Q: A phenylalanine sits on one helix of this target, with acidic side chains to one side and basic ones to the other. The target is a prophage protein from Enterobacterales, possibly just one domain of it, and the binder is a nanobody.

Target: MDKLTPCEVADVLFNLSRMLEVAQMLICDPEGEDIGYELLGFAQQRAAKAANNIEGVNYARTAA

Starting nanobody: QVQLVESGGGSVQAGGSLRLSCAASGTGYRILISGWFRQAPGKEREGVAALSGRRGSIYYADSVKGRFTVSLDNAKNTVYLQMNSLKPEDTALYYCAAAMADEDSDDPPDAFFYWGQGTQVTVSA

Structure prediction before any mutation:
């Protein structure tokens, strides 16, 4: 996954918000909950991948 | 890069039918989850129907059960909403939404969420 710029991070966050809104609507209805949990899983994975690829963040920072 | 394009909206008398289409532009993507949402003037957006392409699960809102049918054509990457026995209260701007991934993505896929611009459905008494 390529590193994300600040503008791309904002786009990812917007996308996550929309996925979570839809997932919440589906999970609240027993008939929709299977689809809702599937979508929630995709949102979780997208968030995790994005967090590991933010431009300007160094997870292996040395003490300086 | 990928766009969802809705079509099939329009005006119809109560009791009529319309078929909405939502086509994903571009190639090399697959639809994982898709759905239809609607918003009437002065109301909040509500879910209408949803479908998981991977699991085959289908959801309908209580207000549309028995009247609306959602389906997916994987070959065309197109989601359909067949709306029968339409009522004036079905009048709204209808949006398509989909979670999509590259066709060769890992498991679990890295999915992106796309939202169409909406197509108007107007049902006259």

How should I read what follows?

A: The structures and binding effects are all computed and would need confirming by experiment. Numbering is sequential along each chain, with no antibody scheme. That phenylalanine is target F42. Each variant edits the nanobody and is compared with the template, the best design so far.

Q: Quick sanity check on S105→D/F113→W: predicted gain, loss, or wash?

A: A wash, so the template stays. In CDR3, W113 keeps the phenylalanine's backbone hydrogen bond to target N15 and its contacts with R18, M19 and V22, and the larger ring also reaches L39. Position 105 stays clear of the target, while framework R45 loses its salt bridge to target E21.

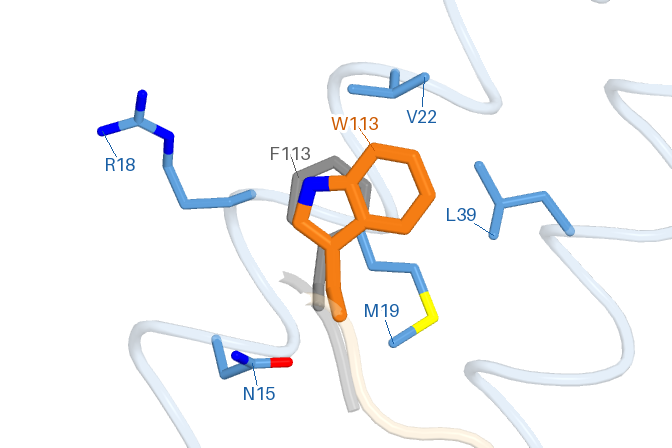
F113→W beside target N15, R18, M19, V22 and L39, with the old side chain gray, the new one orange and target residues blue. Throughout, dashed lines are the polar contacts of just the one model drawn; a bond that most other predictions lack is treated as absent in the text.

Q: Summarise the predicted binding consequence of L32→N/P108→F.

A: Reduced binding. F108 extends the proline's contact with target Q45 to G41 and F42. In CDR1, N32 still meets target F42, but a polar amide probably suits that ring less well than leucine does.

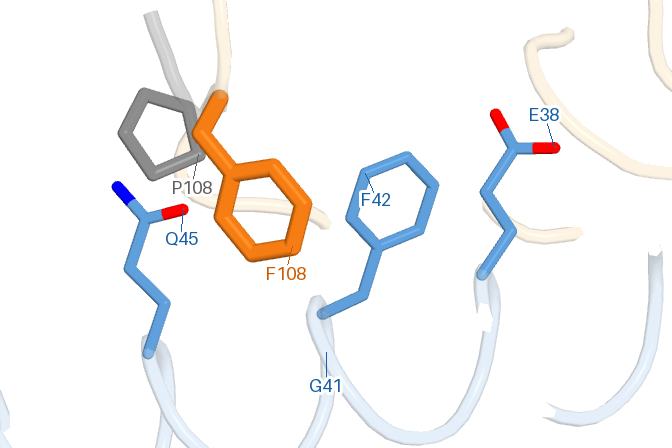
P108→F near target E38, G41, F42 and Q45.

Q: Tighter or looser in the model after A99→S/F113→L?

A: Looser. L113 retains target N15, M19 and V22 but no longer reaches R18. S99, also in CDR3, brings a hydroxyl up against target F42. Either change could weaken the nonpolar packing.

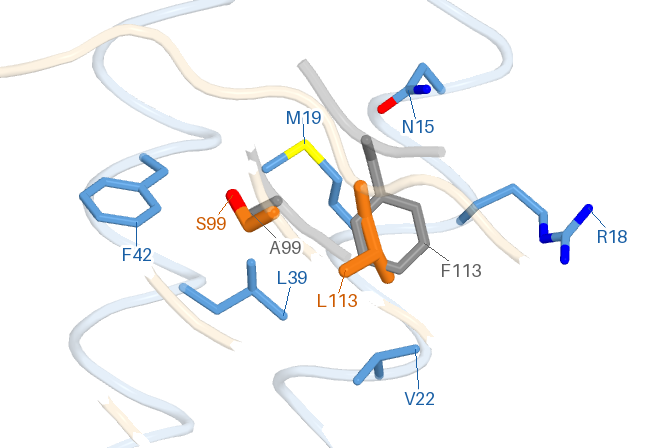
A99→S/F113→L with target N15, R18, M19, V22, L39 and F42.

Q: Is predicted binding better after R55→D/P109→E, or not?

A: Not. It's worse. In CDR2, R55 forms salt bridges with target D34 and E38; aspartate loses both and brings negative charge to an acidic patch. E109 leaves target F42 for Q45 and K49, and neighbouring D110 loses its bridge to target R46.

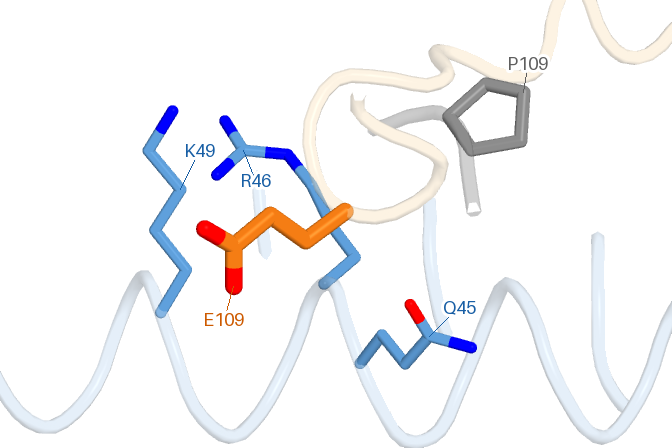
P109→E near target Q45, R46 and K49, with the old binder laid onto the new pose.

Q: R54→F/S57→K/P108→S/F113→M: a computed gain, loss, or wash?

A: A wash, and it isn't carried forward. F54 trades a salt bridge with target E38 for contact with F42, and K57 gives up the serine's hydrogen bond to target D34. S108 makes backbone hydrogen bonds to target Q45 and K49, while flexible M113 keeps the old contacts and adds target L39. Gains and losses may cancel.

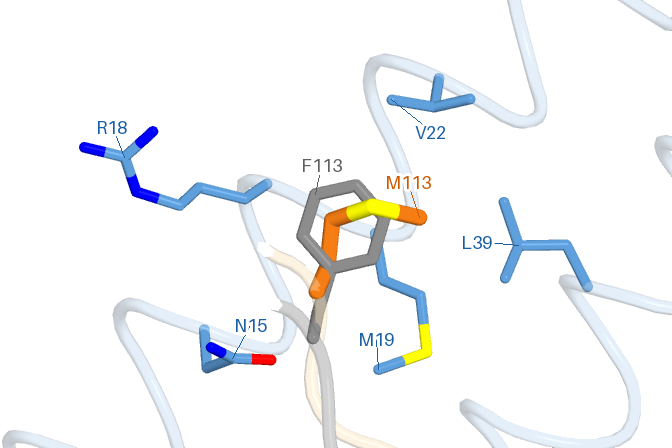
F113→M among target N15, R18, M19, V22 and L39.

Q: What is the expected consequence of S52→L/A99→L?

A: Reduced binding. L52 in CDR2 touches target I35 and E38 but cannot make the serine's hydrogen bond to E38. L99 reaches target F42, while the binder's I33 loses both I35 and F42, which suggests crowding.

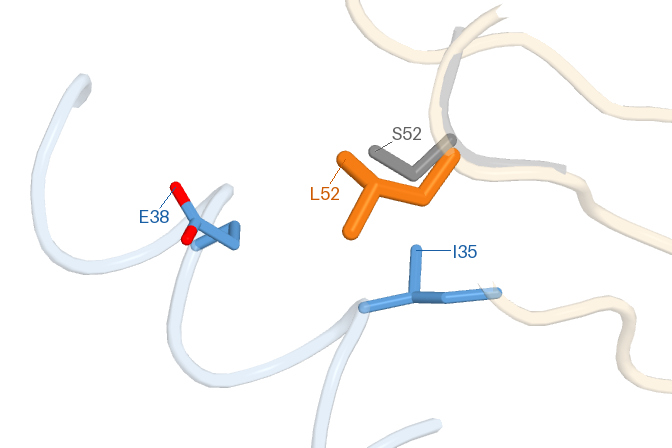
S52→L beside target I35 and E38.

Q: Is the prediction tighter or looser after M100→P/E103→A/D106→I/F112→Y?

A: Much looser, with no reliable placement on the target. Of these CDR3 residues, only F112 has a steady contact in the template, with target R46. Proline and the loss of two charges might reshape the loop, but the contacts don't explain the result.

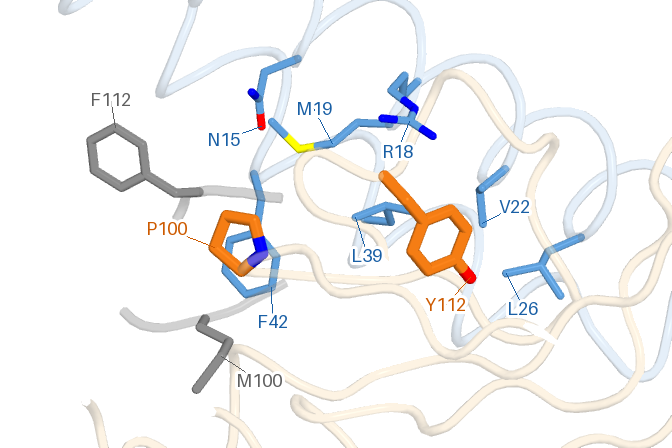
M100→P/F112→Y laid onto the template's pose, near target N15, R18, M19, V22, L26, L39 and F42.

Q: Does modelled binding improve with I33→P/R55→E/P108→T/P109→F?

A: No, it's far worse, and the binding position becomes uncertain. In the template, I33 of CDR1 nestles among target I35, E38, L39 and F42. Proline could distort that loop, glutamate reverses the charge facing target D34 and E38, and both CDR3 prolines near target F42 and Q45 go too.

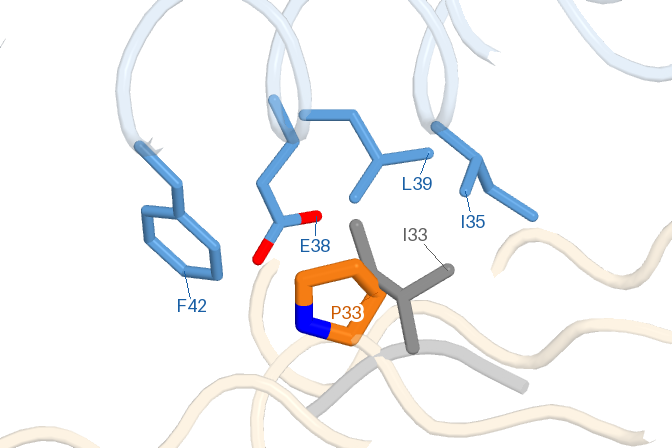
I33→P with target I35, E38, L39 and F42.

Q: Quick check on A50→Y/P109→D/A111→V/F113→W: predicted gain, loss, or wash?

A: A gain, and this becomes the template. In CDR2, A50 touches target I35, whereas Y50 spreads over the nonpolar V22, M25 and L26, apparently taking over from framework F37. D109 leaves target F42 for a salt bridge with K49, V111 keeps F42 covered, and W113 again reaches target L39. That tryptophan was part of an earlier wash, so it cannot simply take the credit.

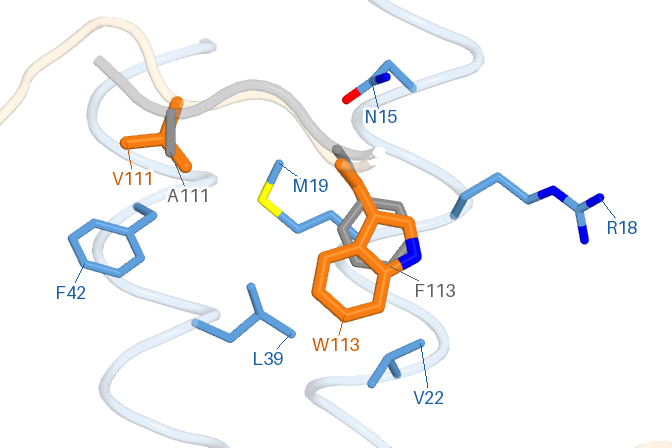
A111→V/F113→W against target N15, R18, M19, V22, L39 and F42.

Q: Summarise the computed effect of I33→Y/R55→N/S57→I/Y59→F.

A: Greatly reduced binding, with no dependable pose. The CDR2 edits remove the charge that pairs with target D34 and E38, and the hydroxyls that bond to target D34 and D29. Y33 may also be too bulky beside target I35 and L39.

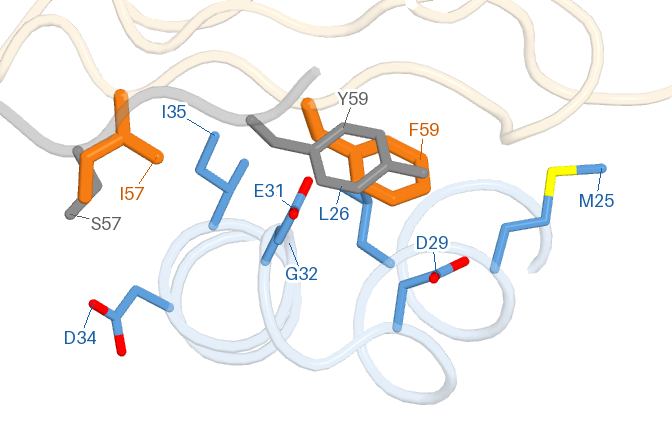
S57→I/Y59→F near target M25, L26, D29, E31, G32, D34 and I35.

Q: Tighter or looser, as modelled, after P108→D/F112→V?

A: Tighter, so both edits join the template. D108 rests against target F42, which the proline only grazes, and V112 keeps the contact with target R46 using a smaller side chain. Extra negative charge may suit this basic end of the site, though D108 makes no salt bridge and the binder's D110 loses one to target K49.

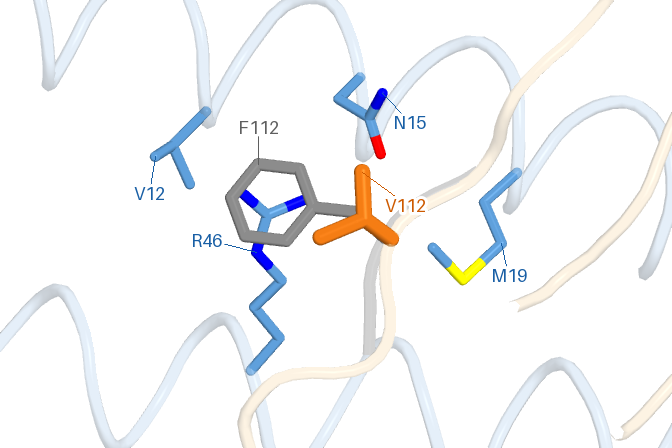
F112→V near target V12, N15, M19 and R46.

Q: Is binding predicted to be better after I33→V/M100→I/S105→D?

A: Better, yes, and all three are kept. V33 holds target I35, E38 and L39 while releasing F42, and the binder's D107 gains a backbone hydrogen bond to target Q45. Positions 100 and 105 have no stable contact before or after, so any contribution is probably indirect. The contacts leave this gain largely unexplained.

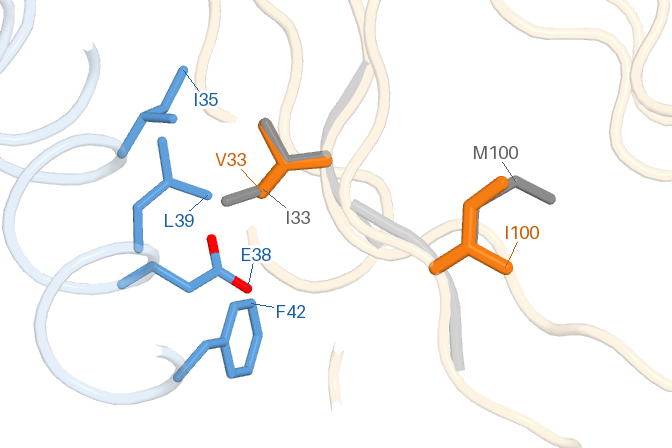
I33→V/M100→I, shown with target I35, E38, L39 and F42.

Q: V33→G/Y59→D: an expected gain, loss, or wash?

A: A large loss, with no trustworthy pose. Glycine removes the side chain lying against target I35, E38 and L39. Aspartate replaces a ring that covers target M25, L26, D29 and G32, and would probably be repelled by D29 and E31.

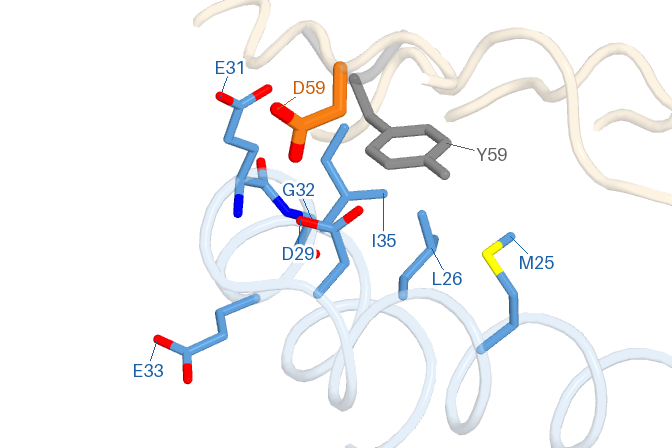
Y59→D laid onto the template's pose, near target M25, L26, D29, E31, G32, E33 and I35.

Q: What do the predictions make of I58→V/Y59→G/D107→N/D108→H?

A: Reduced binding. N107 and H108 preserve the backbone bonds to target Q45, though two negative charges go, and position 58 is peripheral either way. G59 merely brushes target E31, making the missing tyrosine ring a likely cause. The binder's Y50 also loses target V22.

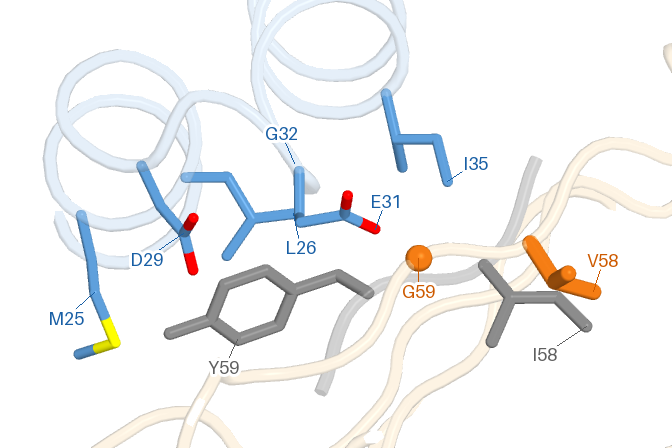
I58→V/Y59→G with target M25, L26, D29, E31, G32 and I35.

Q: Is modelled binding tighter or looser after I58→T/D109→E/V111→A/V112→Y?

A: Much looser. E109 keeps the charge yet loses the salt bridge to target K49 and lies against Q45, so length may matter here. A111 still meets target F42, Y112 adds target N15 alongside R46, and T58 stays marginal. Across the interface, the binder's R55 loses its bridge to target E38.

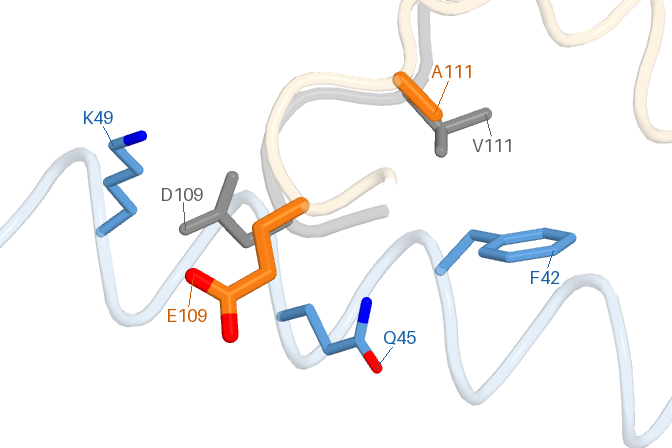
D109→E/V111→A near target F42, Q45 and K49.

Q: Is the binding prediction better after A99→K/D109→N, or not?

A: Not. It's far worse, and no convincing complex emerges. A99 sits just off target M19, L39 and F42, a nonpolar setting that probably suits a long, charged lysine poorly. N109 resembles aspartate in shape but lacks the charge that pairs with target K49.

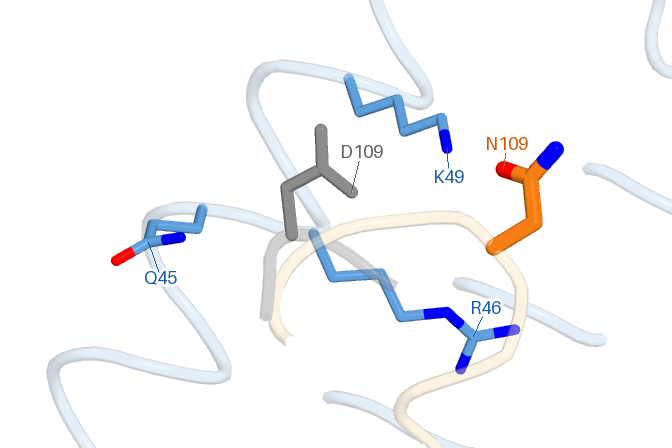
D109→N laid onto the template's pose, near target Q45, R46 and K49.

Q: Sanity check on L32→N/S57→R/D108→Q/D110→Y: computed gain, loss, or wash?

A: A large loss. R57 makes a salt bridge to target D34, but the binder's R55 loses its own, so the bridge only changes hands. Y110 gives up the bridge to target R46 and leans on K49. Q108 drops target F42 and the backbone bond to Q45, and N32 again sets a polar group against F42.

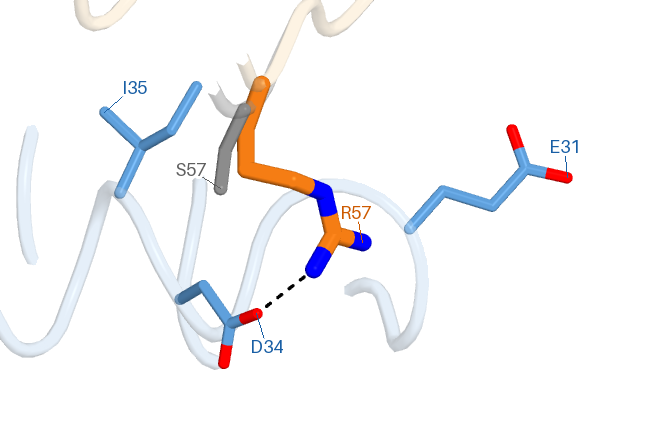
S57→R beside target E31, D34 and I35.

Q: Summarise the expected consequence of I58→N/Y59→S/D108→N/D109→P.

A: Sharply reduced binding. S59 is too short to cover target M25 and L26, and N58 remains at the fringe. N108 hydrogen-bonds to target Q45 and K49 but leaves F42, and restoring proline at 109 removes the K49 salt bridge. Both ends of the interface appear to weaken.

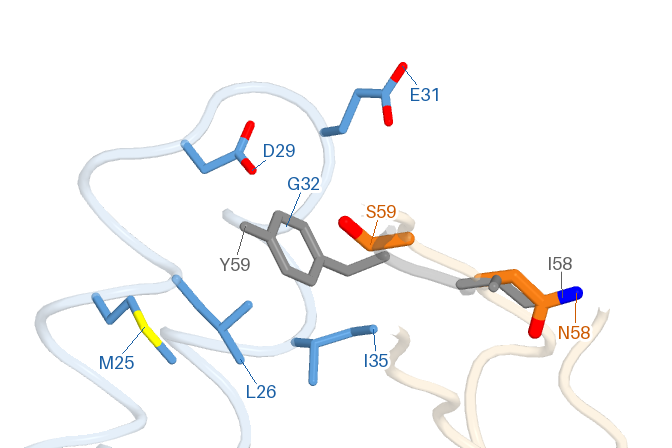
I58→N/Y59→S with target M25, L26, D29, E31, G32 and I35.

Q: Tighter or looser in the prediction after R55→Y/V111→F?

A: Far looser, without a credible pose. Tyrosine cannot replace the arginine's salt bridges to target D34 and E38, and phenylalanine may not fit where valine meets target F42.

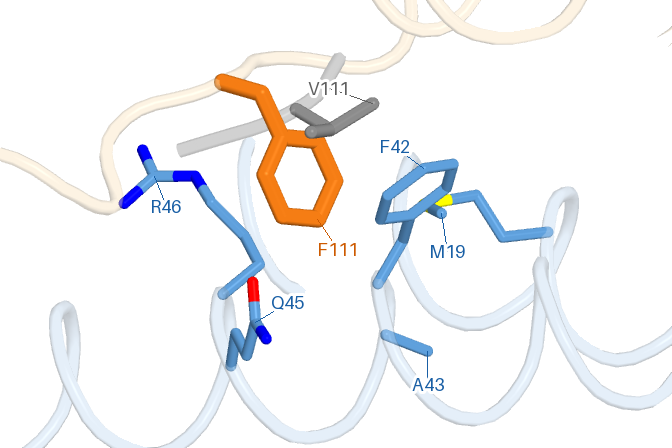
V111→F near target M19, F42, A43, Q45 and R46.

Q: Which design comes out best overall?

A: The template carrying I33→V/A50→Y/M100→I/S105→D/P108→D/P109→D/A111→V/F112→V/F113→W. It is predicted to bind far better than the start, with a confidently modelled interface.

Final nanobody: QVQLVESGGGSVQAGGSLRLSCAASGTGYRILVSGWFRQAPGKEREGVAYLSGRRGSIYYADSVKGRFTVSLDNAKNTVYLQMNSLKPEDTALYYCAAAIADEDDDDDDDVVWYWGQGTQVTVSA

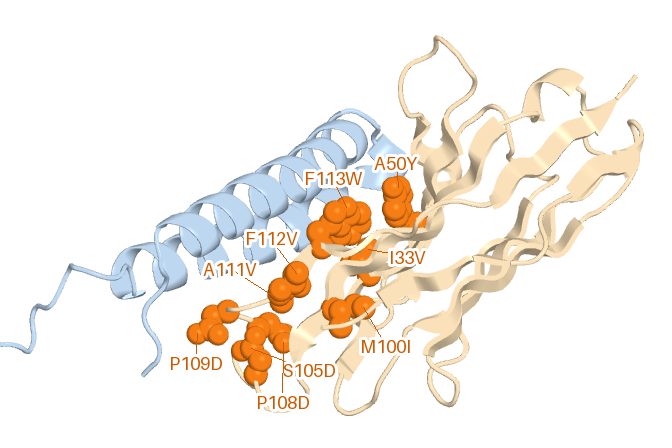
The final complex, with the target pale blue, the binder pale orange and side chains that differ from the start as orange spheres.

Q: What does this target want from a binder?

A: Every variant combines edits, so single-position preferences are inferences. The predictions favor a nonpolar centre with matching charges on either side.

In the centre, they favor compact hydrophobic side chains: L32 and V111 against target F42, and V33 against target I35 and L39. Broader surfaces take aromatics, with Y50 over target V22 and L26, Y59 over target M25 and L26, and W113 among target R18, M19, V22 and L39.

At the acidic end, they favor R55 bridging target D34 and E38, supported by small hydrogen-bonding serines at 52 and 57. At the basic end, they favor an aspartate-rich CDR3, with D109 paired to target K49, D110 to target R46, and the backbone at 107 and 108 bonded to target Q45.

Avoid replacing R55 or Y59, enlarging A99, putting asparagine at 32, or exchanging D109, even for glutamate. At 33, stay with valine or isoleucine. Every variant that departs from this advice is predicted to bind worse than its template.